Reading a minibinder's interface with nitrogen regulatory protein P-II

The target is nitrogen regulatory protein P-II from Methanoculleus, a member of a family of signalling proteins that regulate nitrogen metabolism. Its site combines several strands, a short helical stretch and loops, including a long one that bears exposed hydrophobic side chains.

Target sequence: MKMVTAVVRPEMFDAVRAALEADGIYGMTVSEVMGRGAQKGIALRFRGKTMPVELIPKVKIDMVVRDADVERIVGIVRANGRTGRPGDGRIFVLPVESICRVRTDQEDPEEV

Starting binder, 67 residues: PTEEERAEMLAPLVRQLRERGIPLTLIPYKSLFPGITYLLVDTDYATYSFRFSDEKGEEALAAVRAQ

This is the structural model for those sequences.
């Protein structure tokens, strides 16, 4: 199992989500985050002071998926989240050591 | 800065970028949290973000588009 974490432009989230759902990926956790790349901006002034470059909103999508599905899911996110401009975000792929339900200490009841 | 100060900063920021010939895109983004709108000024150098209440954000966006 892997966690795929995509940080994308907020305006691209709807397209990315729709494409993931069309591929059958419904299990996701979405959060609004504040971030900034390495860009420093250019010096702009307001009332005699330099305007700061602050953190900006991004959308973070966390998905726990099978190893075999990682490449396809990353491809969907890249294809639908890409504008070609600085600030398109990043995708992280992390191993998931373990997973369990918050509700129970055990797996679901026996299927029989 | 206060919401009023942010509104006062937006128009001069956009004007300075235009005067320098820097391409920009003005992106309204409605936050996942209700009642909050961001106006993003996206450029190749940086993205500048301005947080507003929804009503004030609509007013600020209209004002910048009118200049």
């Amino acid at each position: 199992m892997k966690m795929v974490t995509a940080v994308v432009r907020p305006e691209m989230f709807d397209a990315v989500r729709a494409a993931l759902e069309a591929d059958g990926i419904y299990g996701m956790t979405v959060s609004e985050v504040m971030g900034r790349g390495a860009q420093k901006g250019i010096a702009l002034r307001f009332r005699g002071k330099t305007m700061p470059v602050e953190l900006i909103p991004k959308v973070k999508i966390d998905m726990v998926v099978r190893d075999a599905d990682v490449e396809r899911i990353v491809g969907i996110v890249r294809a639908n989240g890409r504008t070609g401009r600085p600030g398109d975000g990043r995708i992280f792929v992390l191993p998931v050591e373990s997973i369990c339900r918050v509700r129970t200490d055990q797996e679901d009841p026996e299927e029989v | 800065p206060t919401e009023e100060e942010r509104a006062e900063m937006l128009a001069p920021l956009v004007r300075q970028l235009r005067e320098r010939g820097i391409p920009l895109t003005l992106i309204p983004y409605k936050s996942l949290f209700p009642g909050i709108t961001y106006l993003l000024v996206d450029t190749d150098y940086a993205t500048y973000s301005f947080r507003f209440s929804d009503e004030k954000g609509e007013e600020a966006l209209a004002a910048v588009r009118a200049q």

Nothing here is measured: structures and outcomes alike are computed predictions. Each mutant is made from the best design so far, called the parent, and compared with it. Substitutions are always in the binder, and target residues are marked as such.

Q: What does Ser31His do in the loop after the binder's first strand?

A: It is predicted to diminish binding sharply. Ser31 hydrogen-bonds to target Glu32, whereas the histidine mutant cannot be placed reliably on the target. A small hydroxyl may fit where a ring cannot.

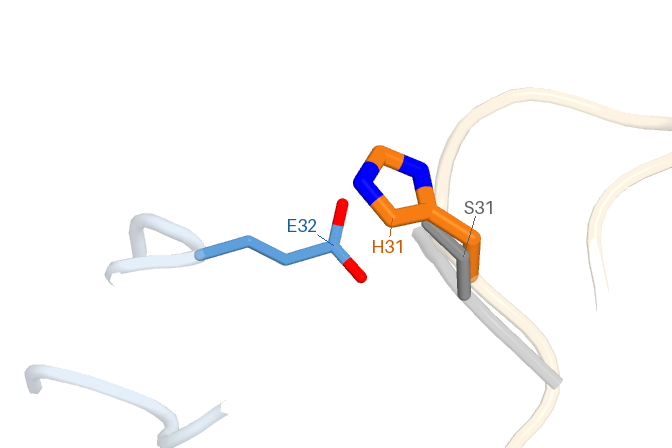
Ser31His beside target Glu32, with the old side chain gray, the new one orange and the target blue. Each close-up shows one of several predicted models, with close polar atoms joined by dashes; the discussion ignores those that don't recur across predictions.

Q: How does Tyr38Glu, in the second strand, fare?

A: Predicted binding falls steeply. Tyr38 rests against target Pro57, and with glutamate the arrangement of the complex becomes uncertain. Aromatic rings pair well with proline, so a charged side chain is probably a poor replacement.

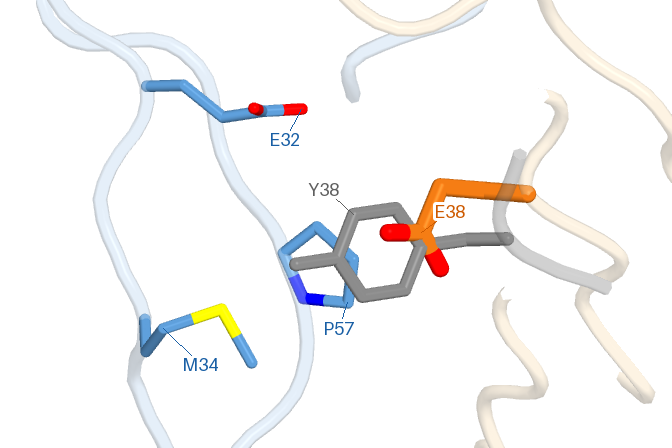
Tyr38Glu with target Glu32, Met34 and Pro57.

Q: What follows from Leu32Thr, in the loop between those strands?

A: This mutant is expected to diminish binding. Leu32 lies against target Glu32 and hydrogen-bonds to it through the backbone. Threonine yields no dependable model of the complex, but it plausibly offers too little nonpolar surface.

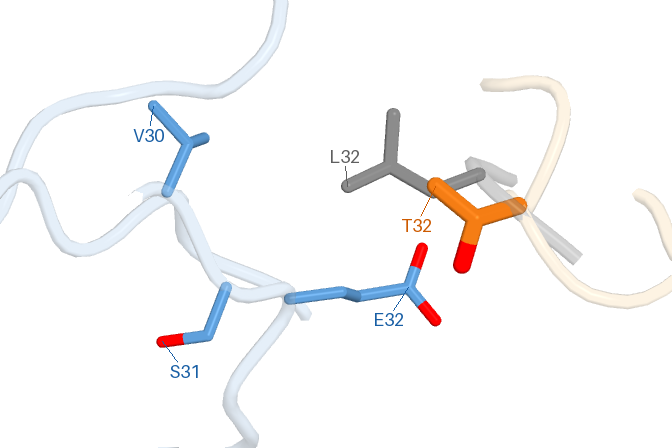
Leu32Thr with target Val30, Ser31 and Glu32.

Q: What about Leu17Tyr, in the first helix?

A: Predicted binding is about the same, so the parent stays. Leu17 touches target Leu44, while tyrosine lies against target Ile42 and hydrogen-bonds to its backbone. Other helix contacts come and go around target Leu44 and Phe46, and the changes may cancel out.

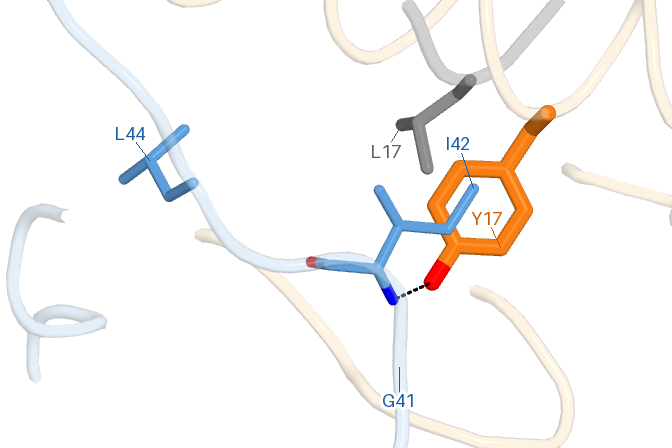
Leu17Tyr with target Gly41, Ile42 and Leu44.

Q: Back in the loop, what does Leu32Phe do?

A: It is predicted to boost binding, and the mutant becomes the parent. Phenylalanine keeps leucine's packing and backbone hydrogen bond with target Glu32, and also reaches target Val30, Ser31 and Val59. The broad ring appears to cover this partly hydrophobic strand surface more fully.

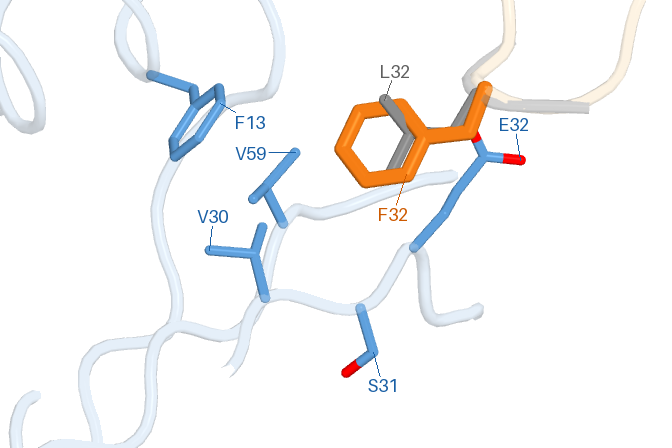
Leu32Phe with target Phe13, Val30, Ser31, Glu32 and Val59.

Q: What happens when Gln16Trp in the helix, Asp42Tyr in the second strand and Asp44Ala in the following loop come together?

A: Computed binding hardly moves, and none is kept. Gln16 touches target Leu44 and Arg45 and hydrogen-bonds to the latter's backbone; tryptophan instead lies on target Leu44 and Phe46. Tyr42 trades aspartate's salt bridges with target Arg9 and Arg85 for packing and a hydrogen bond with target Glu11. Ala44 loses a marginal contact with target Arg85 and Pro86. Their separate effects cannot be told apart.

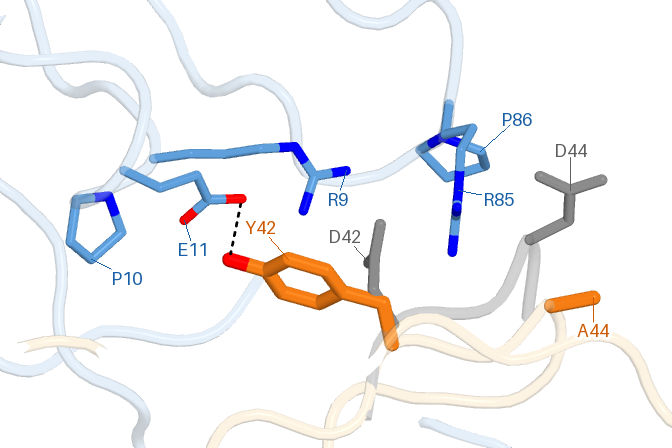
Asp42Tyr and Asp44Ala with target Arg9, Glu11, Arg85 and Pro86.

Q: How does the loop substitution Phe32Met compare?

A: Modelled binding is diminished, so Phe32 stays. Methionine touches the same target residues and keeps the backbone hydrogen bond, so the contacts alone do not explain the drop. A rigid, flat ring may fit this surface better than a flexible chain.

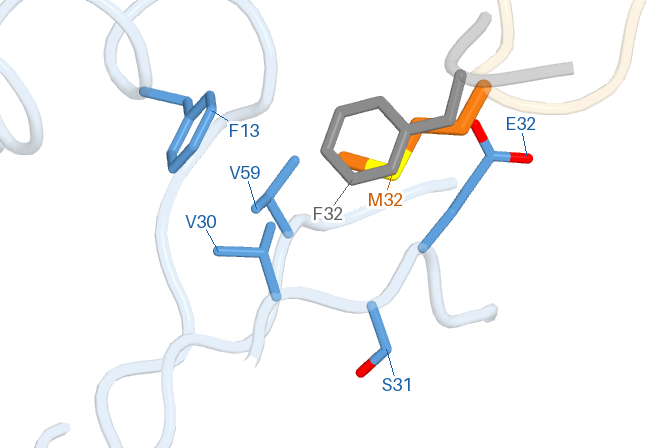
Phe32Met with target Phe13, Val30, Ser31, Glu32 and Val59.

Q: What is the effect of Thr25Arg, in the first strand?

A: A boost in binding is predicted, and Arg25 is carried forward. Thr25 has no consistent partner, whereas arginine lies against target Arg85, and binder Asp44 now meets target Pro86. Nearby positive charges normally repel, but arginines can stack their flat ends, and the added packing may outweigh that cost.

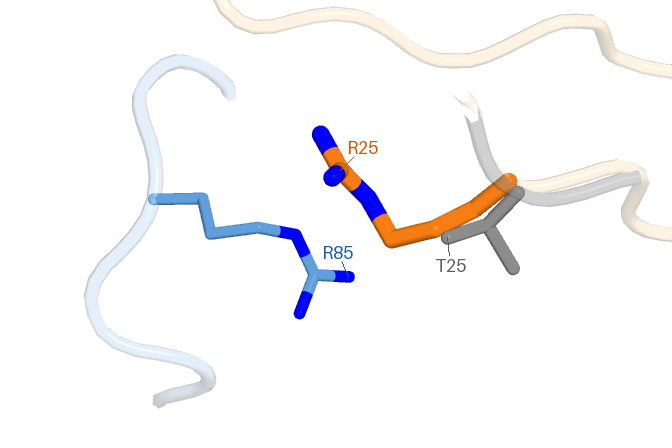
Thr25Arg with target Arg85.

Q: What does the loop substitution Asp44Phe bring?

A: It is predicted to diminish binding and is dropped. Both side chains touch target Pro86, but the neighbors change. Binder Arg25 stops packing against target Arg85 and approaches the like-charged target Arg9, while binder Tyr45 loses its packing and backbone hydrogen bond with target Lys40. These indirect losses may account for the result.

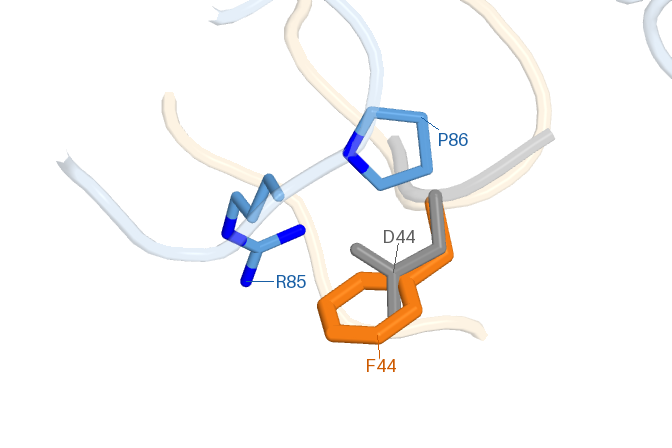
Asp44Phe with target Arg85 and Pro86.

Q: And Ser49Ala, in the third strand?

A: Expected binding is essentially unchanged, and serine stays. Either residue touches target Ile56, suggesting that this contact does not need the hydroxyl. Binder Arg20 also picks up target Ile42, without evident benefit.

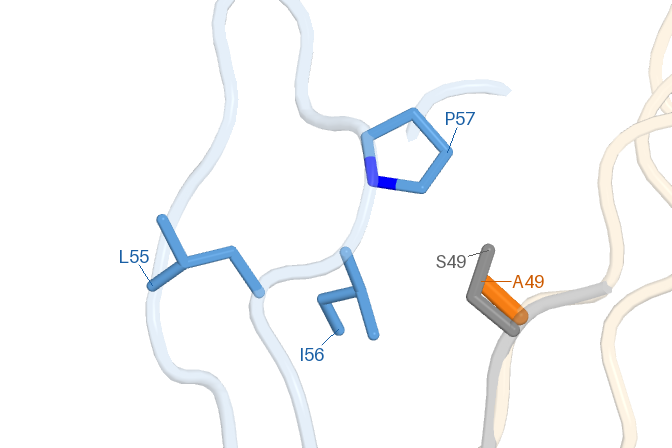
Ser49Ala with target Leu55, Ile56 and Pro57.

Q: How does Leu13Asp, in the first helix, turn out?

A: Binding is predicted to be greatly diminished. Leu13 nestles against target Leu44 and Met51, whereas aspartate hydrogen-bonds to the backbone of target Gly48. The binder shifts, and its helix loses a salt bridge to target Arg47 and contacts with target Leu44 and Phe46. A charge probably cannot settle on this hydrophobic patch, because shedding its water is costly.

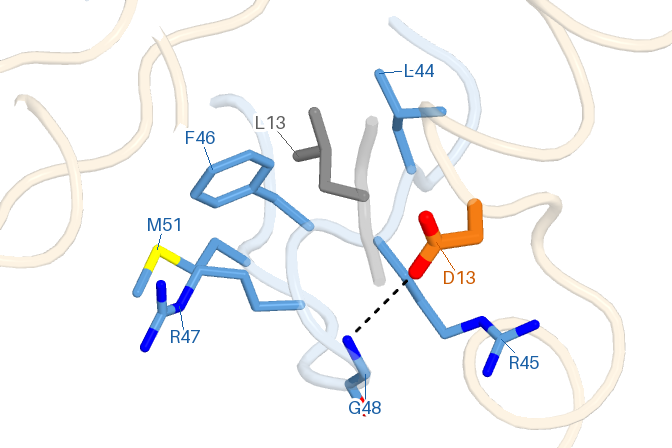
Leu13Asp with target Leu44, Phe46, Arg47, Gly48 and Met51.

Q: What comes of combining Pro12Ala in the helix, Phe33Thr in a loop and Thr47Glu in the third strand?

A: Together they are predicted to boost binding, and all three enter the parent. Ala12 touches target Phe46 as proline does, and Thr33 gives up a glancing contact with target Glu32. Glu47 retains threonine's contact with target Ile56, adds salt bridges to target Arg9 and Lys58, and lies against target Ala38, hydrogen-bonding to its backbone. Elsewhere, binder Glu5 gains a salt bridge to target Arg47, while binder Asp44 and Ala46 lose some packing. An acid between two basic residues is an appealing explanation, but no mutant isolates it.

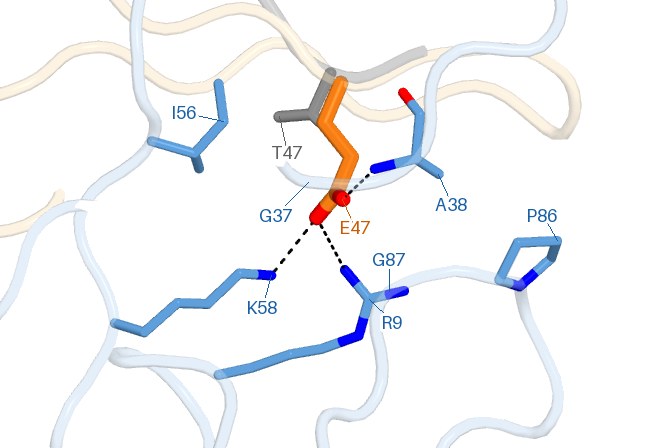
Thr47Glu with target Arg9, Ala38, Ile56 and Lys58.

Q: What does the loop substitution Asp44Tyr do in this parent?

A: Predicted binding holds level, and aspartate stays. Asp44 now only grazes target Arg85 and Pro86, while tyrosine rests against that proline. As with phenylalanine in the earlier parent, a ring here brings no gain.

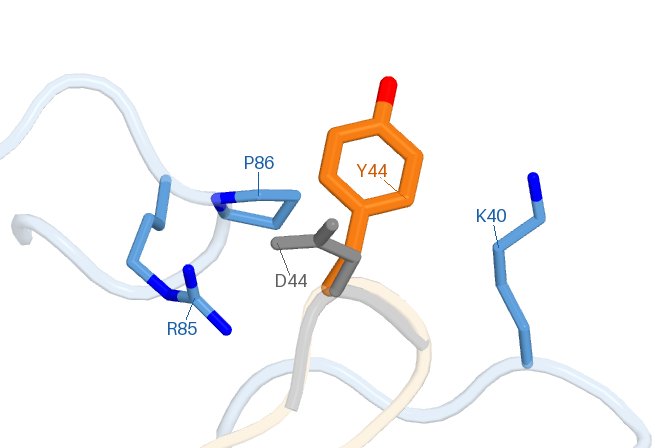
Asp44Tyr with target Lys40, Arg85 and Pro86.

Q: How about Gln16Met, in the helix?

A: Little change in binding is computed, so the parent stands. Methionine keeps glutamine's contact with target Leu44 but loses the packing and hydrogen bond at target Arg45. Binder Arg20 loses its bond to the backbone of target Ala43, while binder Tyr48 gains one to that of target Ile42, perhaps compensating.

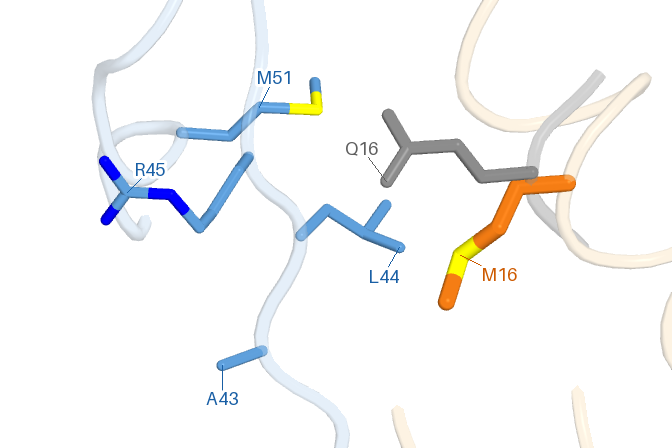
Gln16Met with target Ala43, Leu44, Arg45 and Met51.

Q: What results from Met9Tyr and Arg20Val in the helix, with Ala46Leu in a loop?

A: The trio is expected to diminish binding and is set aside. Tyr9 adds target Met51 to methionine's contacts with target Phe46 and Pro52. Leu46 reaches target Ile42, where alanine only skims target residues 38 to 40. However, Val20 loses arginine's hold on target Ala43 and Leu44, and binder Glu5 loses its salt bridge. The losses may outweigh the new packing, though no single substitution can be blamed.

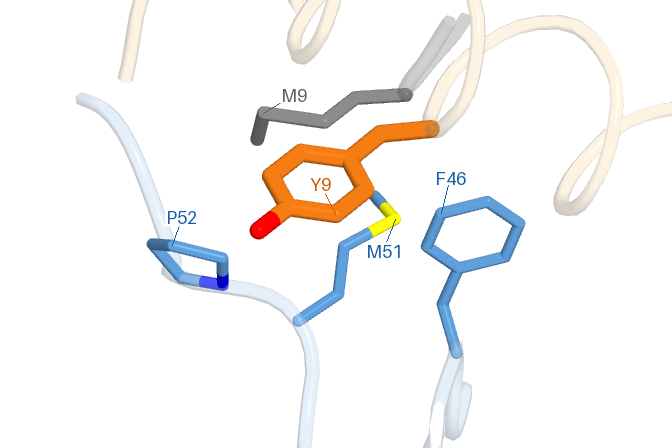
Met9Tyr with target Phe46, Met51 and Pro52.

Q: What does Ser49Ala do in the third strand of the current parent?

A: Modelled binding again stays about the same, and serine is retained. Here Ser49 also hydrogen-bonds to the backbone of target Leu55. Alanine loses that bond but still touches target Ile56, so the bond seems to contribute little.

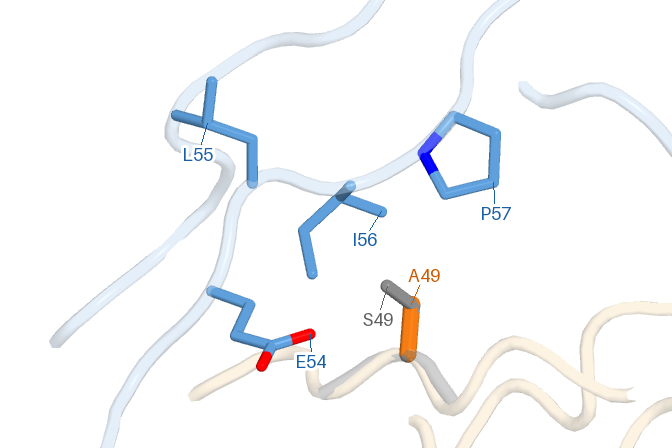
Ser49Ala with target Glu54, Leu55, Ile56 and Pro57.

The best design overall carries Pro12Ala, Thr25Arg, Leu32Phe, Phe33Thr and Thr47Glu. Together they are predicted to boost binding greatly over the start, with a confidently modelled interface.

Final sequence: PTEEERAEMLAALVRQLRERGIPLRLIPYKSFTPGITYLLVDTDYAEYSFRFSDEKGEEALAAVRAQ

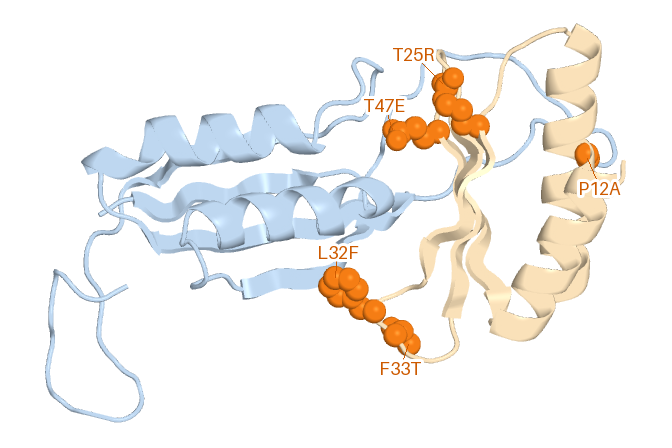
The whole final complex, with the target pale blue, the binder pale orange and side chains that differ from the start as orange spheres.

Against this target, the predictions favor a helix that lays nonpolar side chains, notably Leu13, along the loop bearing target Leu44 and Phe46, with glutamates near target Arg47. On the target's strands, they favor aromatic rings at binder positions 32 and 38, covering target Val30, Val59 and Pro57, and a small hydrogen-bonding residue at position 31 for target Glu32. Arginine is favored at binder position 25, beside target Arg85. The best design also meets the basic patch of target Arg9, Lys58 and Arg85 with Asp42 and Glu47, although neither is tested alone.

Binder positions 16, 17 and 49 appear tolerant of the replacements tried. The predictions argue against acids at binder positions 13 and 38, histidine at 31, and threonine or methionine in place of the ring at 32. Aromatic bulk at 44 is neutral at best, a reminder to judge each substitution by what its neighbors lose as well as by what it touches.